Antibody side chains at the surface of a Burkholderia L,D-transpeptidase domain

A strand-borne phenylalanine, in the company of tyrosines and arginines, marks this site on the target, an L,D-TPase catalytic domain-containing protein from Burkholderia. The binder is an antibody Fv. Every complex described here is a computed model, and every outcome is a prediction rather than a measurement.

Target: MSSGARRNQQVGGKKSSAAKRIVVDLSNQRVEAFEGAARVFRFDCVTGDSEHPTDRGAFRIMQKYPTYRSRAYDVQMDYAMFFTGDGKALHQYHGPMPLSLVRMARNTVSDWFGSHGCVRLAEADAKRLYDWAPMGTVVQVS

Starting design: VH: QVQLVQSGAEVKKPGASVKVSCKAFGYTFTDYWMHWVRQAPGQGLEWVGWIYPPTGTTRYAQKFQGRVTMTRDTSISTAYMELSRLRSDDTAVYYCARSPMDNIERFDSWGQGTMVTVSS VL: DIQMTQSPSSVSASVGDRVTIACQASQYVQDFLNWYQQRPGKAPQLLIYAASNLQSGVPSRFSGSGSGTDFTLTINSLQPEDFATYYCQQHDIFSSTFGGGTKLEIK

Predicted starting complex, target first:
Amino acid sequence: MSSGARRNQQVGGKKSSAAKRIVVDLSNQRVEAFEGAARVFRFDCVTGDSEHPTDRGAFRIMQKYPTYRSRAYDVQMDYAMFFTGDGKALHQYHGPMPLSLVRMARNTVSDWFGSHGCVRLAEADAKRLYDWAPMGTVVQVS
Amino acid sequence: QVQLVQSGAEVKKPGASVKVSCKAFGYTFTDYWMHWVRQAPGQGLEWVGWIYPPTGTTRYAQKFQGRVTMTRDTSISTAYMELSRLRSDDTAVYYCARSPMDNIERFDSWGQGTMVTVSS
Amino acid sequence: DIQMTQSPSSVSASVGDRVTIACQASQYVQDFLNWYQQRPGKAPQLLIYAASNLQSGVPSRFSGSGSGTDFTLTINSLQPEDFATYYCQQHDIFSSTFGGGTKLEIK
């Protein structure tokens, strides 16, 4: 059963596809998922800081891993959806602090909680996005 | 059925550039990653980099950064690797290899190889 | 950079033997480890991907195991056509490194 606030329904038989895209809103620190004009998800996130920004532009999900240990950043990146050539991804946040607190403290202690340019999501949100987004899904960062 | 056909052997002088082509047959070119791997005579395999054909996004091994450029032309299902400022230790067979989008690591089809010889 | 160390560098064995080839990564690579066979004068061919998954069309006498840093390729009941050089490879979206190779000689 899908959640009442964020439904992702599969209708019977083969459905005509609406184009899927992910929009990363750097200003509001939010990720939104669309099927055509319809917004199907809206999630809070934490993106890169001034030292390791999340690149603006249009990208595509190029590789997905349900689990991935990043050696470069020495972090666990679960539900990882890589969208840049230098290895930035949307993935589950695994930090010790709640994501809401990290979002509030972003510019003061962000280096301790920095994403290295990745887009970090709460576990449930990362899993929902991962299960919904096929390879090649457009990722618009603005 | 699936086939990657590379351009012919090249002989170059030190300091020159070489551009090797890899034409794909029997599959949808933009559904697969393209990699370049080289092998010096009598030596092991060395990954040069990948290109993501839908967008042309690339990543190169650190050793080749600044000297290699990978491109593709999706209208003719062809990938290219250009290596500049050639040295004698760039003498090698250069292979293209593809991998599935959901499994970047599975180099499941390889080109026949292109011998590049760098000598004075 | 990750270093991949294969051992042995060569092995001589008889048809019917069981052969085990080892590969060690200098850093944790999870299960992003593949095995390739290269016959003389030919391009490499994939045998095993993700440490233990057999590529389609590869005989079941080949198997892979391991995770993290230590990996093995096993050939059960060695056949004459298995004469080749074998390479391990770690690979993810960031980088790829091949081992130095193991030459299998059949008597």

Residues are numbered sequentially along each chain. Each variant is made from the template, the best design so far. The first template is the starting design, which has no reliably modelled position on the target.

Do heavy-chain Tyr52Ala and light-chain Ile93Asp together strengthen or weaken the complex?

Prediction: They weaken it, and neither is kept. The swaps remove a ring from CDR-H2 and replace a hydrophobic CDR-L3 side chain with a charged one. Losing nonpolar surface may hurt, but neither design docks reliably, and the two effects cannot be separated.

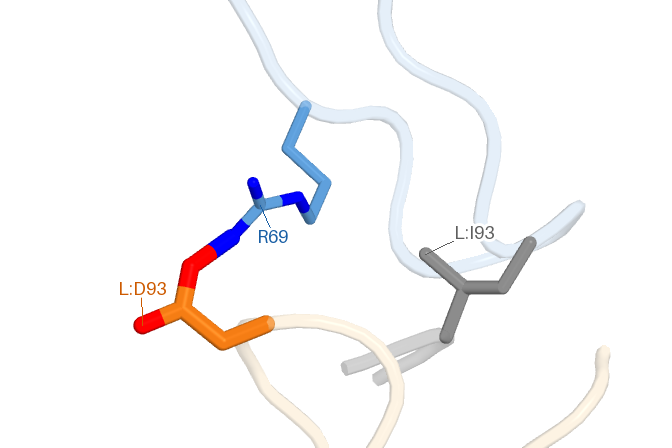
Light-chain Ile93Asp near target Arg69, with the old binder laid onto the new pose, the old side chain gray, the new one orange and the target blue. Throughout, dashed lines are the polar contacts of just the one model drawn; some don't hold up in repeat predictions, and the text doesn't count them.

Does the light-chain Asp92Arg variant bind the target more tightly than the template?

Prediction: No; binding is weaker, so Asp92 stays. The swap reverses a charge in CDR-L3 and lengthens the side chain. With both poses uncertain, there are no dependable contacts to explain the loss.

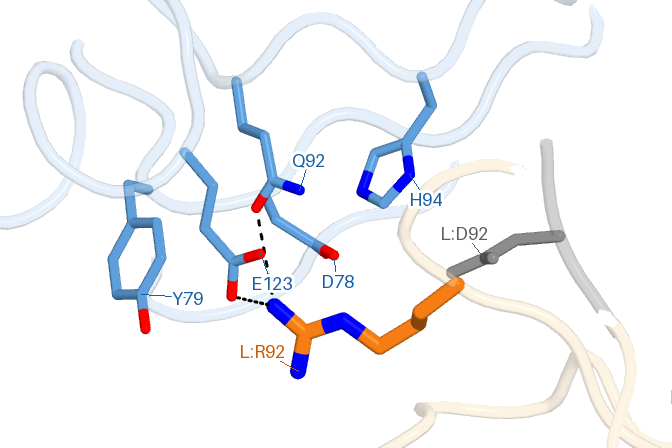
Light-chain Asp92Arg near target Asp78, Tyr79, Gln92, His94 and Glu123, with the old binder laid onto the new pose.

Tighter or looser binding after heavy-chain Thr55Asn and light-chain Phe94Leu?

Prediction: Much tighter, and this variant becomes the template. The antibody now takes a defined position. Leu94 in CDR-L3 rests against target Tyr68 and Phe82, while Asn55 in CDR-H2 only grazes target Arg60. Leucine may fit beside those rings better than a bulkier phenylalanine, but the swaps come together, so neither earns the credit alone.

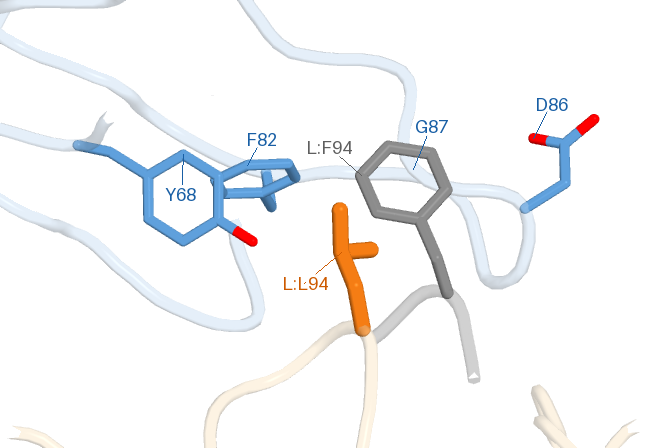
Light-chain Phe94Leu with target Tyr68, Phe82, Asp86 and Gly87.

Does light-chain Ser95Glu strengthen or weaken the complex?

Prediction: It weakens it greatly, and Ser95 stays. This CDR-L3 serine hydrogen-bonds to target Arg71, whereas the variant has no settled pose. Glutamate's charge should suit an arginine, so the trouble may be its length.

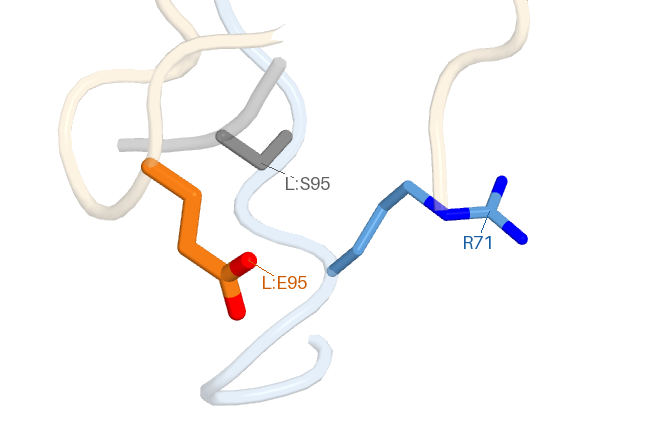
Light-chain Ser95Glu with target Arg71.

Does the light-chain Tyr28Arg variant bind more tightly than the template?

Prediction: No; binding is far weaker, and the swap is dropped. Tyr28 in CDR-L1 just brushes target Arg71, yet with arginine there the antibody cannot be placed reliably. Repulsion from target Arg69 and Arg71 is a plausible cause.

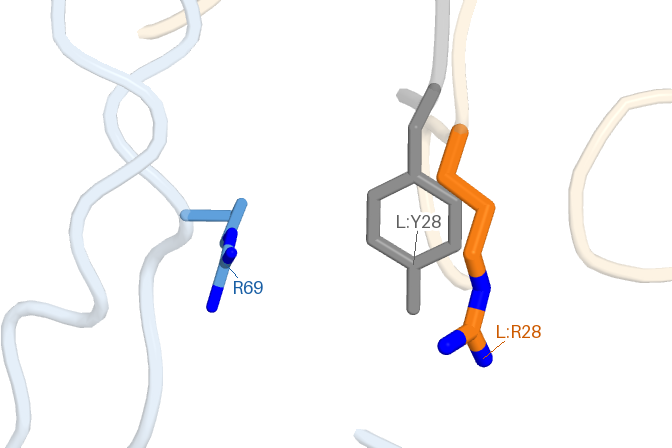
Light-chain Tyr28Arg near target Arg69, with the variant laid onto the template's pose.

Tighter or looser binding after light-chain Asn53Tyr?

Prediction: Neither, really, so the template stands. Asn53 in CDR-L2 has no lasting target contact, while tyrosine reaches target Gly4. Elsewhere, heavy-chain Ile104 gains packing against target Gln63, and heavy-chain Glu105 forms a salt bridge with target Arg7. These extra contacts bring no evident benefit.

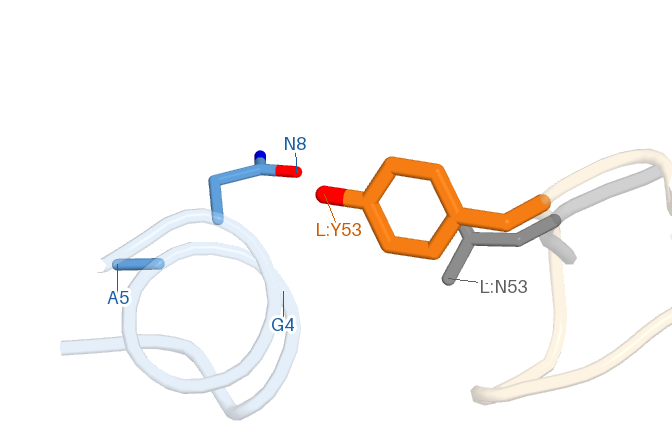
Light-chain Asn53Tyr with target Gly4, Ala5 and Asn8.

Does heavy-chain Asp102Thr strengthen or weaken the complex?

Prediction: It does neither, and Asp102 remains. This CDR-H3 aspartate skims target Arg6, Gln63 and Met135, whereas threonine settles against Met135. Its methyl group suits a methionine, but may merely make up for the faint polar contacts lost.

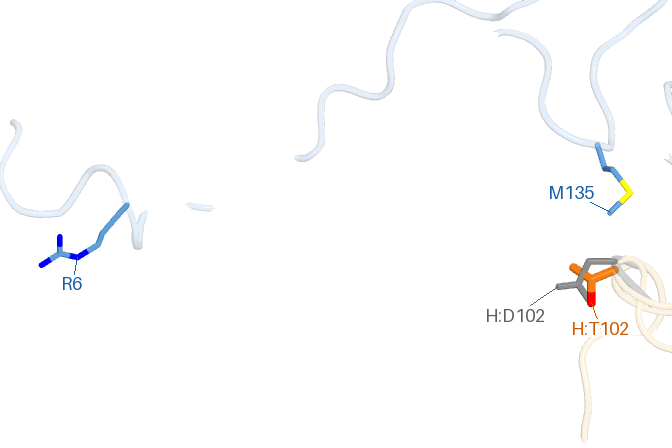
Heavy-chain Asp102Thr with target Arg6 and Met135.

Does the variant with heavy-chain Asn55Asp and light-chain Ser95Pro bind more tightly than the template?

Prediction: No; binding is much weaker, and both swaps are dropped. In the template, Asn55 grazes target Arg60 and Ser95 hydrogen-bonds to target Arg71; the variant lacks a dependable pose. Proline removes the hydroxyl and constrains the CDR-L3 backbone, which could be costly, although the new charge in CDR-H2 may also contribute.

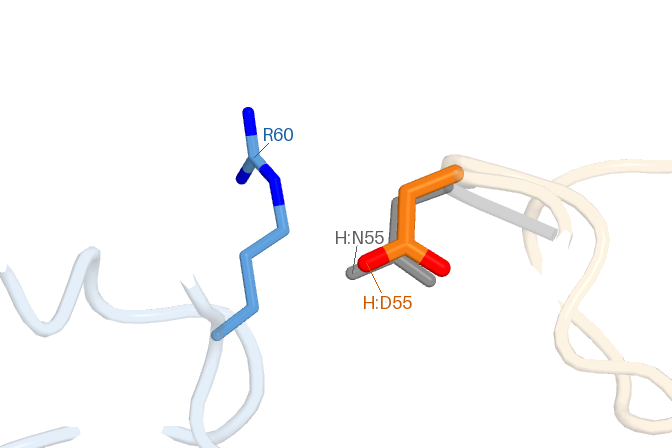
Heavy-chain Asn55Asp near target Arg60, with the variant laid onto the template's pose.

Tighter or looser binding after light-chain Asp31Glu?

Prediction: About the same, so Asp31 stays. This CDR-L1 aspartate lies against target Ser3. Glutamate keeps the charge but makes no persistent contact, suggesting that this touch near the start of the target chain matters little.

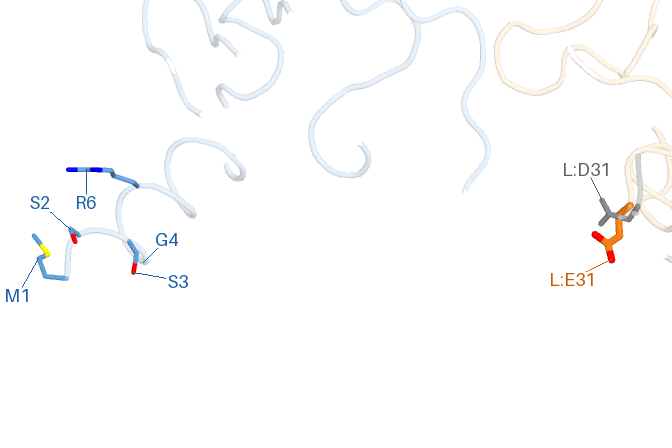
Light-chain Asp31Glu with target Met1, Ser2, Ser3, Gly4 and Arg6.

Does heavy-chain Arg59Gln strengthen or weaken the complex?

Prediction: It weakens it severely, and Arg59 is retained. From CDR-H2, the arginine hydrogen-bonds to the backbone of target Gly85; with glutamine, the pose becomes uncertain. Glutamine can also donate hydrogen bonds, but it may fall short of this loop, and it has no positive charge to complement neighboring target Asp86.

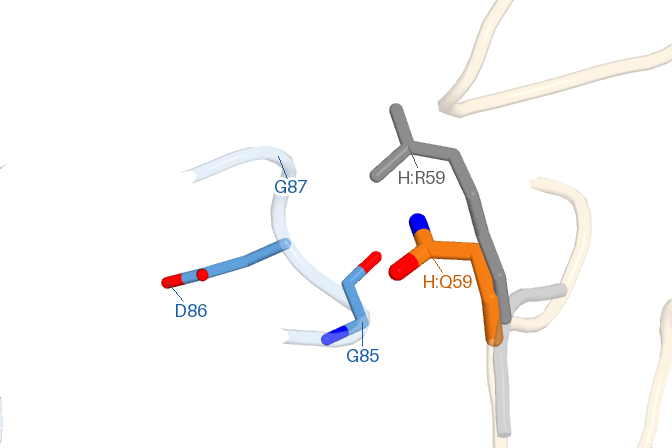
Heavy-chain Arg59Gln near target Gly85, Asp86 and Gly87, with the variant laid onto the template's pose.

Does the light-chain Ile93Phe variant bind more tightly than the template?

Prediction: Yes, it binds more tightly and becomes the template. Ile93 in CDR-L3 nestles against target Met62, Gln63, Tyr65 and Phe82, with a backbone hydrogen bond to Tyr65. Phenylalanine keeps all of this and also reaches target Thr84. The broader side chain probably fills this largely nonpolar patch better, even though heavy-chain Trp50 loses its contact with target Met62.

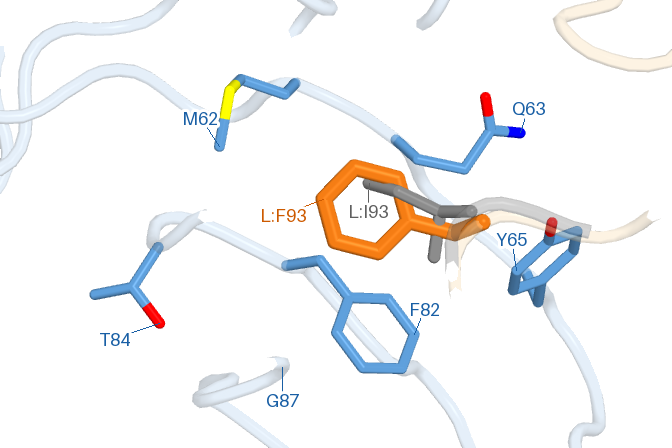
Light-chain Ile93Phe with target Met62, Gln63, Tyr65, Phe82, Thr84 and Gly87.

Tighter or looser binding after heavy-chain Ile104Gln?

Prediction: Tighter, and the swap joins the template. Ile104 in CDR-H3 lightly touches target Gln63 and Tyr65, while glutamine only brushes Gln63. The contacts do not explain the gain, though a polar amide may be more comfortable at the interface's edge than a poorly packed hydrocarbon.

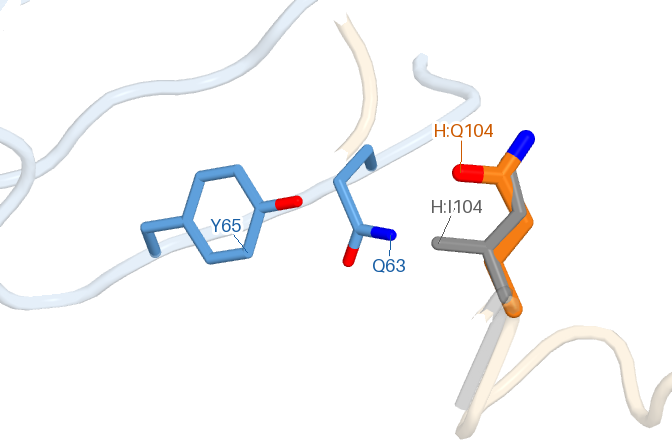
Heavy-chain Ile104Gln with target Gln63 and Tyr65.

Does light-chain Leu94Tyr strengthen or weaken the complex?

Prediction: It weakens it, so Leu94 stays. Tyrosine preserves leucine's contacts with target Tyr68 and Phe82, and also meets target Gly87, hydrogen-bonding to its backbone. Light-chain Phe93 now touches Gly87 too. The added contacts do not account for the loss; a ring may crowd this spot, which would fit the earlier gain when phenylalanine gives way to leucine in a paired swap.

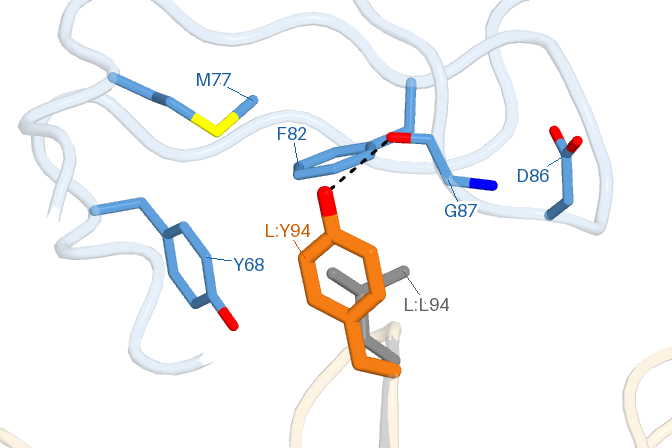
Light-chain Leu94Tyr with target Tyr68, Met77, Phe82, Asp86 and Gly87.

Does the light-chain Ser95Asp variant bind more tightly than the template?

Prediction: No, binding is essentially unchanged, and Ser95 remains. Serine's hydrogen bond to target Arg71 becomes a salt bridge, whose benefit may be offset by the cost of stripping water from the charges. Since aspartate is tolerated, glutamate's poor showing here more likely reflects length than charge.

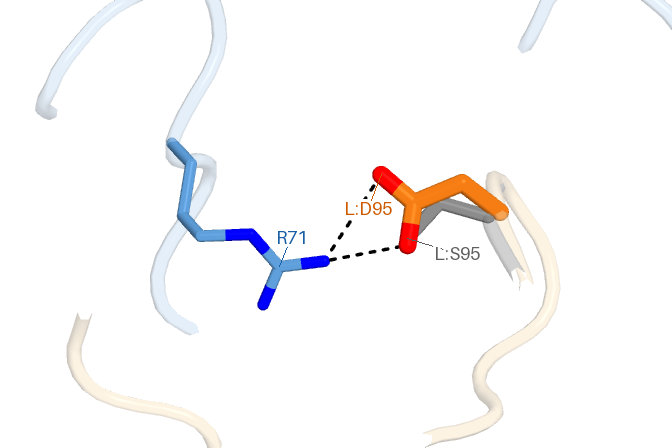
Light-chain Ser95Asp with target Arg71.

Tighter or looser binding after heavy-chain Tyr52Asp?

Prediction: Far looser, and Tyr52 is kept. Its ring in CDR-H2 lies against target Arg60 and Met62. Aspartate still contacts Met62 and forms a salt bridge with Arg60. New hydrogen bonds also link the heavy-chain Asp102 backbone to target Gln63, and heavy-chain Glu105 to target Gln63 and Tyr65. These polar gains apparently cannot replace a broad ring covering long side chains.

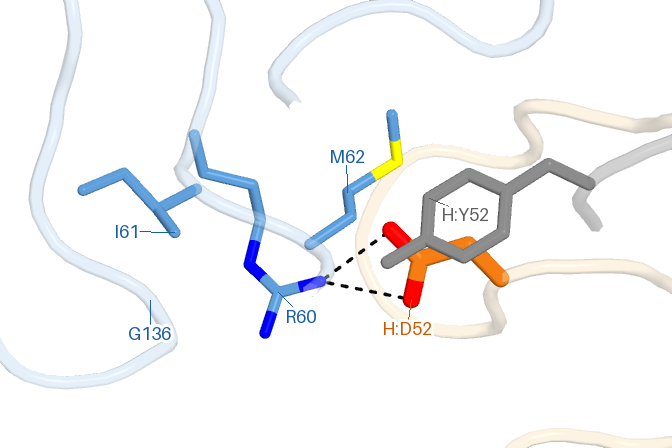
Heavy-chain Tyr52Asp with target Arg60, Ile61, Met62 and Gly136.

Do light-chain Gln30Asn and Phe93Ile together strengthen or weaken the complex?

Prediction: They weaken it greatly, and the template stands. Gln30 in CDR-L1 hydrogen-bonds to the backbone of target Arg69, a residue the shorter asparagine scarcely reaches. Ile93 gives up the contact with target Thr84, the pose shifts, and heavy-chain Trp50 returns to target Met62. The earlier single swap favors phenylalanine at 93, so reversing it probably explains some of the loss, but the shares are unknown.

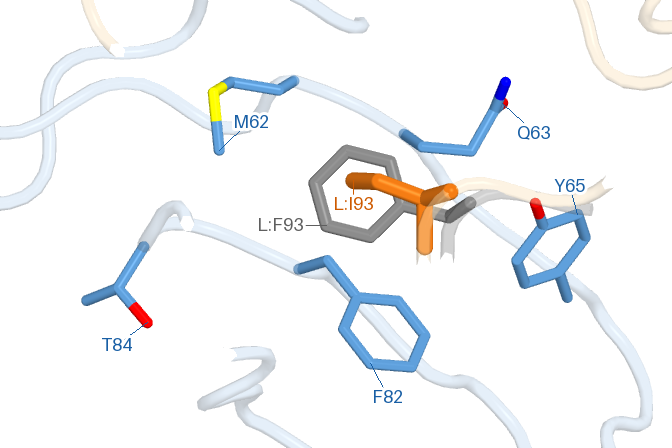
Light-chain Phe93Ile with target Met62, Gln63, Tyr65, Phe82 and Thr84.

Does the light-chain Gln30Ser variant bind more tightly than the template?

Prediction: No; binding is weaker, so Gln30 stays. Serine loses the hydrogen bond to the target Arg69 backbone and finds no steady replacement. Light-chain Tyr28 and Phe32 also lose their packing against target Arg69 and Tyr68, respectively, and light-chain Ser95 loses its bond to target Arg71. Glutamine's reach may help hold these neighbors in place.

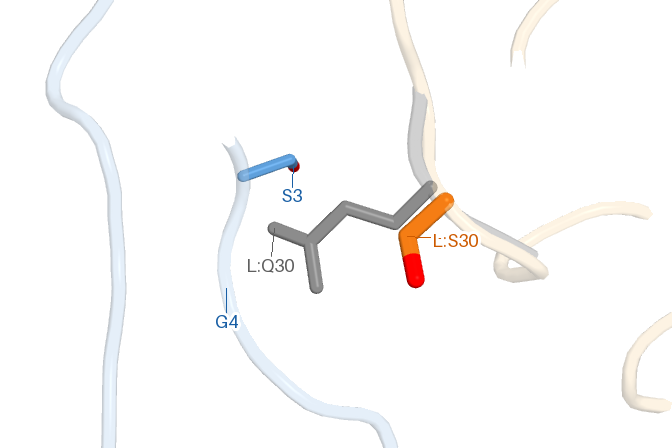
Light-chain Gln30Ser near target Ser3 and Gly4, with the old binder laid onto the new pose.

The best design of the series carries heavy-chain Thr55Asn and Ile104Gln with light-chain Ile93Phe and Phe94Leu. It has a confidently modelled interface and is predicted to bind far better than the starting design.

Final design: VH: QVQLVQSGAEVKKPGASVKVSCKAFGYTFTDYWMHWVRQAPGQGLEWVGWIYPPNGTTRYAQKFQGRVTMTRDTSISTAYMELSRLRSDDTAVYYCARSPMDNQERFDSWGQGTMVTVSS VL: DIQMTQSPSSVSASVGDRVTIACQASQYVQDFLNWYQQRPGKAPQLLIYAASNLQSGVPSRFSGSGSGTDFTLTINSLQPEDFATYYCQQHDFLSSTFGGGTKLEIK

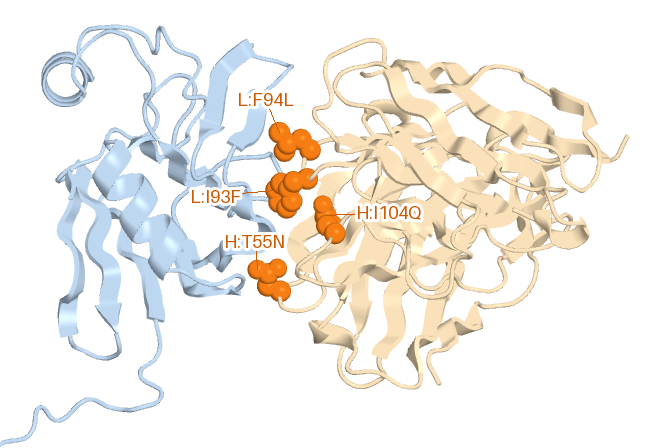
The whole final complex, with the target pale blue, the binder pale orange and the side chains that differ from the start as orange spheres.

The predictions favor a binder that centers CDR-L3 on the target's Met62, Tyr65, Tyr68 and Phe82. In the light chain, that means phenylalanine at 93 and leucine rather than a ring at 94. Beside them, Asp92 hydrogen-bonds to target Tyr68 and forms a salt bridge with target Arg71, while position 95 needs a short partner for that arginine, either serine or aspartate. In CDR-L1, Gln30 reaches the target backbone, Tyr28 lies against target Arg69, and Phe32 meets target Tyr65 and Tyr68.

In the heavy chain, the models favor aromatic Tyr52 over target Arg60 and Met62, with Trp33 and Thr57 also covering the methionine. They prefer the long, positive Arg59 at the target's Gly85 loop, and glutamine over isoleucine at 104.

The swaps tried at light-chain 31 and 53 and heavy-chain 102 make little predicted difference. The predictions argue against arginine at light-chain 28 or 92, glutamate and possibly proline at light-chain 95, shortening light-chain Gln30 or heavy-chain Arg59, and trading the ring of heavy-chain Tyr52 for a salt bridge.